Comparing minibinder variants against a bacterial NAD-dependent epimerase/dehydratase domain protein

The target is a bacterial protein containing an NAD-dependent epimerase/dehydratase domain. Its sequence, which may cover just one domain, is: MNVAIIGCGYVGNAVSRYWSQTLGLTVTATTTTPGRVENLEKIANRVMVVNGNDPEALKSVLQGQKTILLSVAAKDRDPQAYQLAYQKTAQTLATVLPQVPEVKQLIYTGSFGLYGDQNGATVDESSPVKPSSKNHEILYKAEQILLELASENLKVCILRLGGIYGPGREIVKIFSRMFGTTQAGNGRYPTAWIHLDDIIGAIEFVRQNQLEGIYNLVDNSNLTRRELIDLMCDKHDVPNVTWDVSQPNNRPYNVRVSNQKIQEAGYQFIHPQTLV

The starting design is a 94-residue minibinder: SREEKYREVRRNGERLIERLARSSNPADRELLRELRRVFEEISDPDALVEALEEIAETIFGDIDQQLDESGSPKDSPIYQAVRDQRRAIYRFMD

The site is largely basic, with target R36, R77, R169, R177 and R225 alongside a hydrophobic patch of target I174, F175, M178 and W193. The binder meets it mostly through helices 3 and 4. All structures and effects described here come from computation, with nothing measured experimentally. Each variant is compared with the baseline, meaning the best design so far, and residues belong to the binder unless labelled as the target's.

The first variant combines E53D in helix 3 with S70G in the following loop, and its predicted hold is far tighter. D53 keeps the salt bridge to target R36. S70 grazes target I174, M178 and R225, whereas G70 grazes target N250 and P252. The binder shifts, adding packing against target D76, S176 and R177. Glycine's flexibility may permit this, though neither substitution is tested alone. Both enter the baseline.

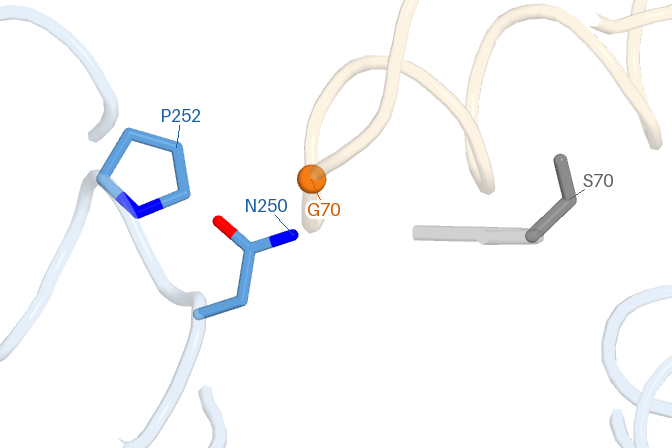
S70G near target N250 and P252, with the old binder laid onto the new pose (old side chain gray, new orange, target blue). Each close-up shows one of several predicted models, with close polar atoms joined by dashes; the text counts only contacts that most of the models share.

Where E54S and L67E are made in helix 3, predicted affinity slips. Position 54 gives up a light touch on target N39, and position 67 trades packing on target R77 for a salt bridge. Packing on target S176 and R177 also falls away, so the new charge pair apparently cannot cover the losses.

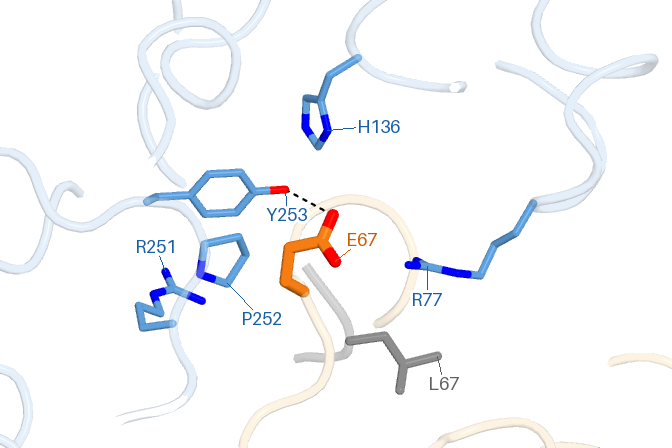
L67E with target R77, H136 and Y253.

Honestly, the helix 4 variant Y90R/M93Y looks like a large step backward in modelled binding. R90 gains a salt bridge to target D76 but lacks the tyrosine's packing on target R36. M93 lies against target T33 and G35, with a backbone hydrogen bond to the latter, while Y93 only brushes target T33. A rigid ring may fit poorly where flexible methionine settles.

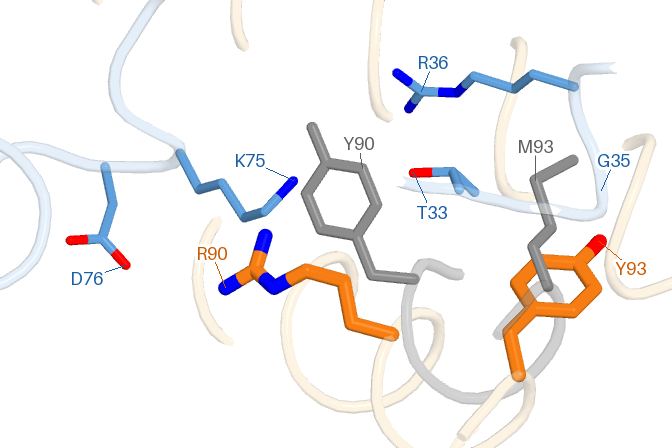
Y90R and M93Y with target T33, G35, R36, K75 and D76.

If Q65L and E69D are introduced in helix 3, the predicted verdict is severe impairment. Q65 rests on target I174 and W193, and E69 rests on that same tryptophan while pairing with target R225 and R251. Both replacements hardly reach the target. Aspartate keeps the charge but may be too short, although the leucine could also be responsible.

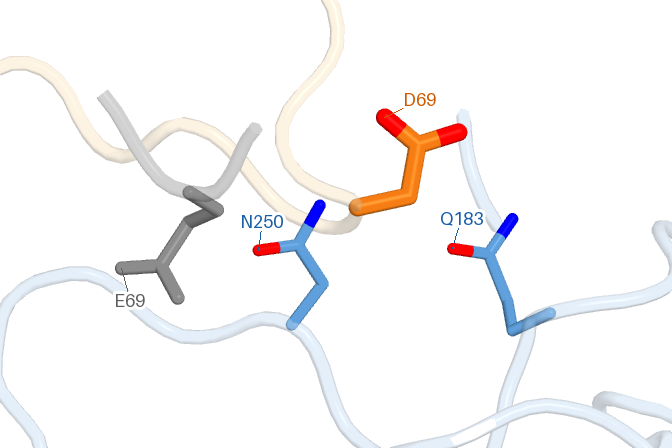
E69D near target Q183 and N250, with the old binder laid onto the new pose.

With E50R and D62V in helix 3, the binder is expected to associate far more readily. Position 50 exchanges a hydrogen bond to target N39 for a salt bridge to target E38. D62 makes only glancing contacts, whereas V62 packs against target R169, plausibly using the arginine's nonpolar stem. Both substitutions are carried forward.

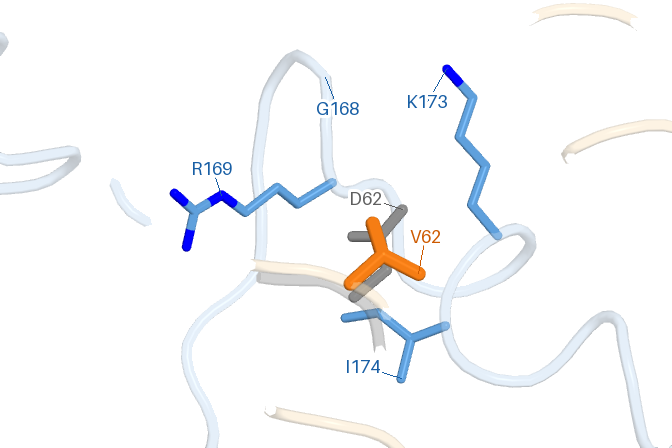
D62V with target G168, R169, K173 and I174.

For Y79E and M93T in helix 4, the computed binding outlook is strongly negative. Y79 leans on target R77 and hydrogen bonds to its backbone, but E79 makes no lasting contact despite its complementary charge. T93 still touches target G35 but loses the backbone hydrogen bond and the packing on target T33. Either substitution could account for the drop.

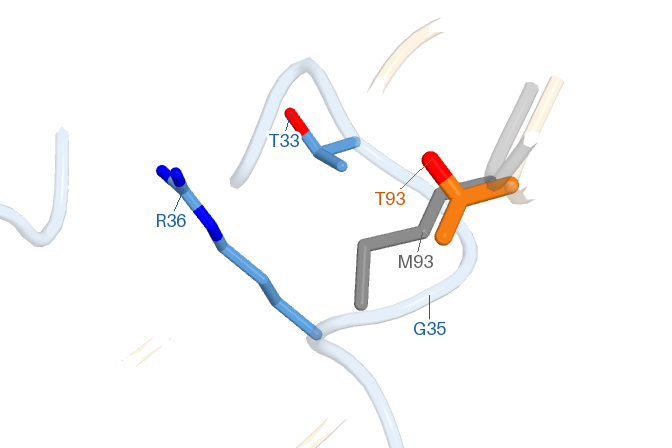
M93T with target T33, G35 and R36.

Next come N25Q in a loop and D68Y in helix 3, and the predicted hold is looser. The longer Q25 loses asparagine's hydrogen bonds to target S176. Y68 replaces a salt bridge to target R77 with packing on target R77 and Y253 and a hydrogen bond to target Y82. Packing on target D76 is also lost, so the ring's gains seem outweighed.

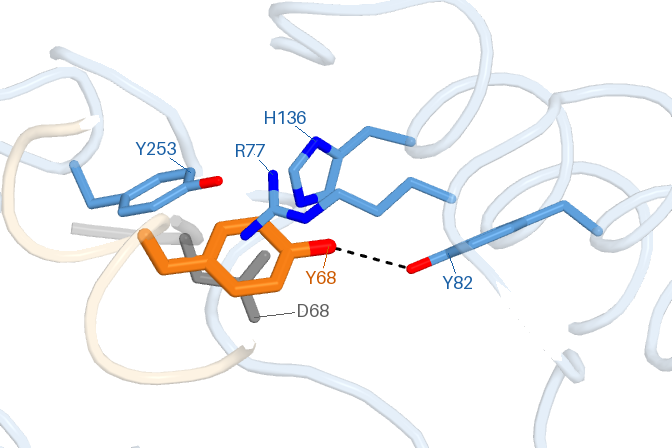
D68Y with target R77, Y82, H136 and Y253.

Where E69L and the C-terminal D94L are made, predicted affinity is preserved. L69 loses the salt bridge to target R225 but packs against target I174, F175, W193 and R225, suggesting that hydrophobic contact can stand in for charge here. Position 94 stays at the fringe. The baseline is unchanged.

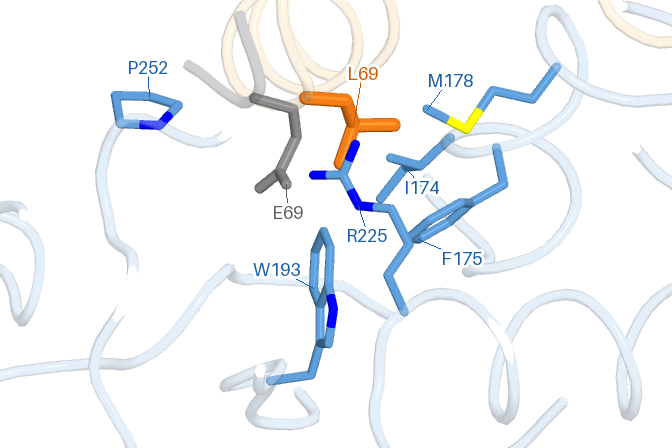
E69L with target I174, F175, W193 and R225.

Q66E in helix 3, paired with the loop substitution G71I, looks like an improvement in modelled binding. E66 forms a salt bridge with target R177, giving up glutamine's hydrogen bonds to target I174 and R177. Where G71 has no stable contact, I71 reaches target I174, F175 and M178, a natural match for a branched hydrophobic side chain. Both join the baseline.

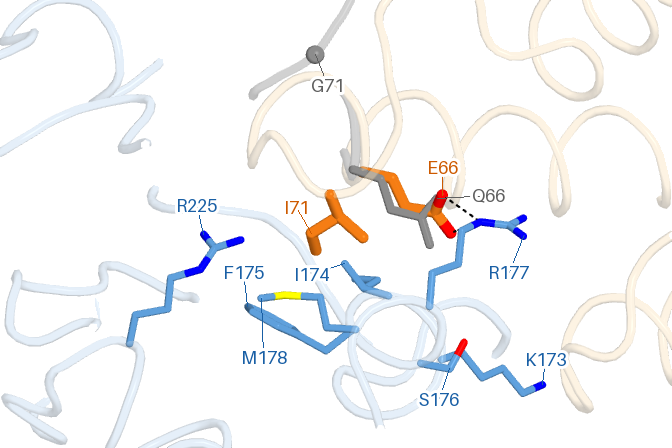
Q66E and G71I with target I174, F175, R177 and M178.

If E57Y and Q65F go into helix 3, binding is predicted to suffer. Y57 exchanges a salt bridge with target R36 for packing and hydrogen bonds. F65 keeps glutamine's partners and adds target G163, I164 and R169. Some contacts with target D76 and R77 lapse, but the contacts alone don't clearly explain the decline.

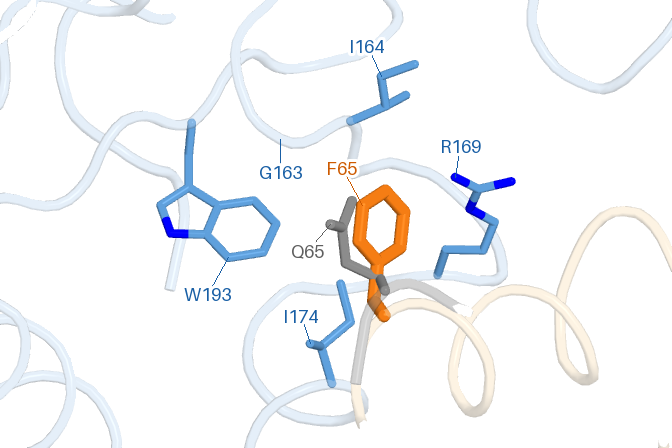
Q65F with target G163, I164, R169, I174 and W193.

The R50K/E69Q variant is expected to associate about as readily as the baseline, which stays. Lysine preserves the salt bridge to target E38. Q69 loses the charge pair with target R225, but keeps its backbone hydrogen bond there and its packing on target W193, and adds a hydrogen bond to target Y253. Again, negative charge seems optional at 69.

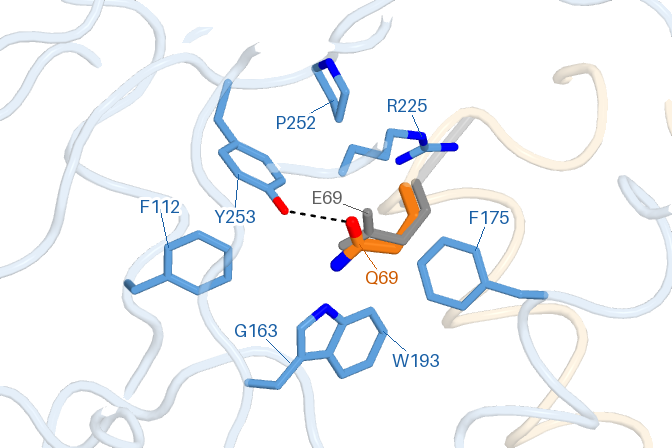
E69Q with target W193, R225 and Y253.

For D68F and helix 4's R86K, the computed outlook is neutral. F68 trades the salt bridge to target R77 for packing on target F112, H136 and Y253, perhaps an even exchange. K86 keeps the hydrogen bond to the backbone of target K75 and no longer crowds the like-charged target R36. Neither is kept.

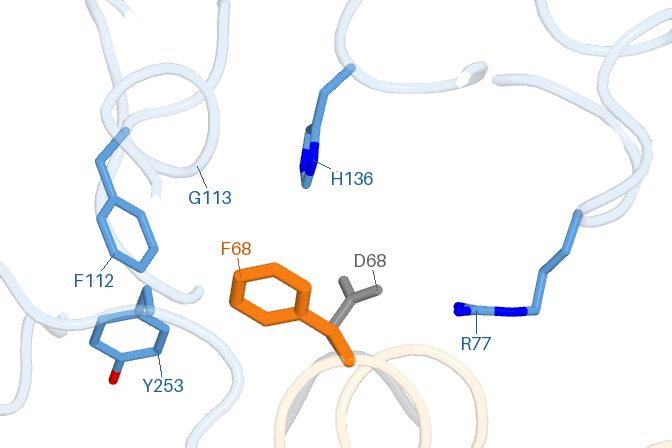
D68F with target R77, F112, H136 and Y253.

With R50E and Y79F, the predicted hold is neither tighter nor looser. E50 puts a like charge beside target E38 in place of a salt bridge, and F79 loses tyrosine's hydrogen bond while still leaning on target R77. This hints that the ring matters most at 79, and that D62V may have contributed more than E50R earlier. The baseline stands.

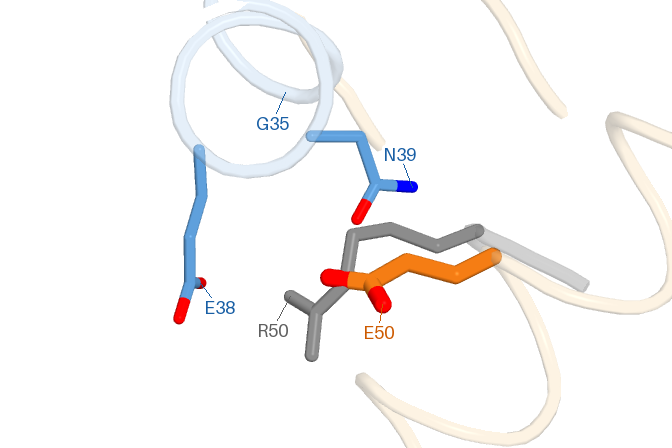
R50E with target G35, E38 and N39.

Where the loop substitution S23D accompanies D53L, predicted affinity holds level. D23 turns a faint contact with target R177 into a salt bridge, while L53 swaps its salt bridge to target R36 for packing. Contacts with target K173 and N39 drop out, so gains and losses may cancel. Neither substitution is adopted.

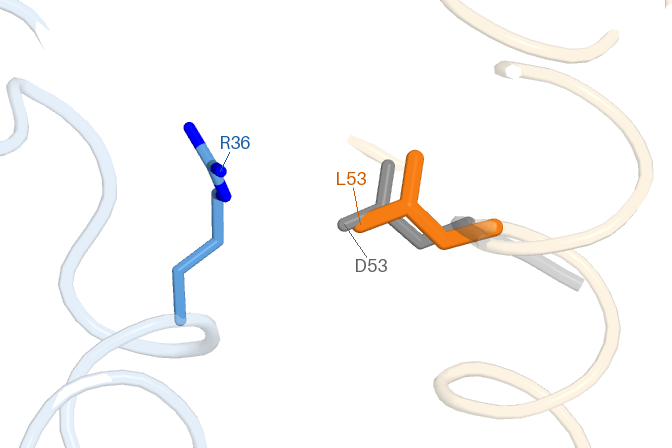
D53L with target R36.

Honestly, R50T/E66Y looks like a step backward in predicted binding. The salt bridges to target E38 and R177 both go. T50 only skims target N39, although Y66 packs against target I174 and R177 and hydrogen bonds to the latter. E30 also loses its salt bridge to target K173, so the cost may be cumulative.

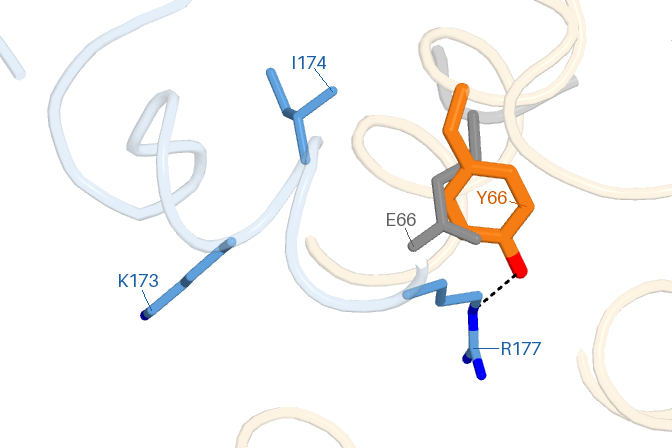
E66Y with target K173, I174 and R177.

If P45V and E66Q are introduced in helix 3, the computed verdict is essentially no change. Position 45 stays off the interface, and Q66 replaces the salt bridge with hydrogen bonds to target K173, I174 and R177. Since restoring glutamine appears harmless, G71I is the likelier source of the gain from Q66E/G71I. The baseline is retained.

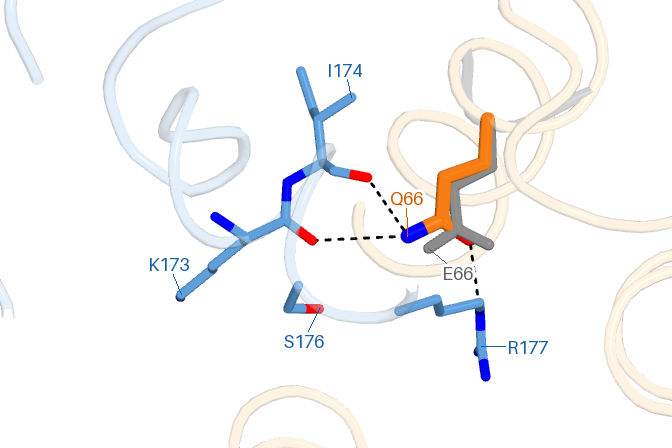
E66Q with target K173, I174, S176 and R177.

With D28P in helix 2 and E69K, the binder is expected to associate far less readily. P28 loses the salt bridge to target R177. K69 leaves target W193 and sets a positive charge beside target R225, while I71 lifts off target I174 and F175. Repulsion and the lost charge pairs could both contribute.

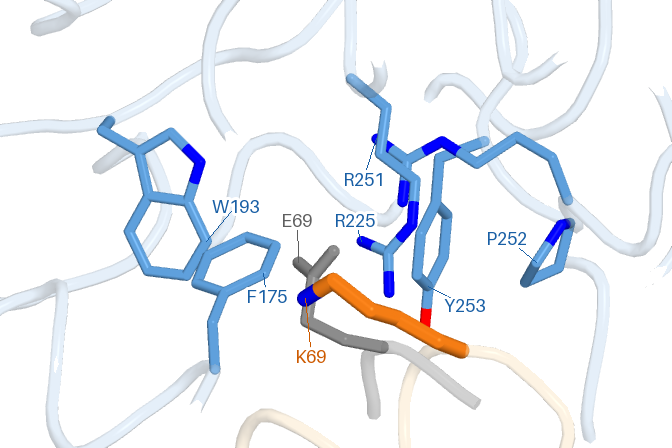
E69K with target F175, W193 and R225.

The best design overall carries E50R, D53 from E53D, D62V, Q66E, S70G and G71I. It is predicted to bind far better than the start, with a confidently modelled interface: SREEKYREVRRNGERLIERLARSSNPADRELLRELRRVFEEISDPDALVRALDEIAETIFGVIDQELDEGISPKDSPIYQAVRDQRRAIYRFMD

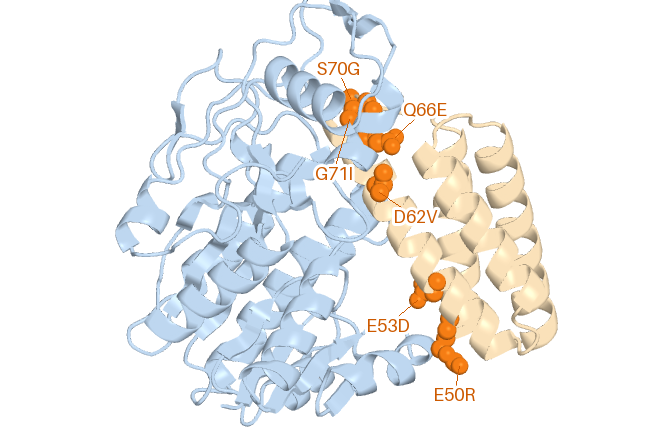
The final complex, with the target pale blue, the binder pale orange and side chains that differ from the start as orange spheres.

Because substitutions come in pairs, the lessons for single positions are inferences. The predictions favor branched hydrophobic side chains at 62, against target R169, and at 71, against target I174, F175 and M178, with glycine at 70. They favor glutamine at 65 and a residue at 69 that reaches target W193, whether glutamate, glutamine or leucine. Helix 4 does best with an aromatic ring at 79 against target R77, tyrosine at 90 and methionine at 93. Among the polar contacts, the predictions support keeping N25 on target S176, D28 on target R177 and E57 on target R36, while 50, 53, 66 and 68 accept some alternatives.

The variants predicted to bind worse caution against aspartate or lysine at 69, proline at 28, and adding bulky rings at 57 and 65 together. Basic as the site is, they also argue against replacing the side chains that pack on target R77, L67 and Y79, with glutamate.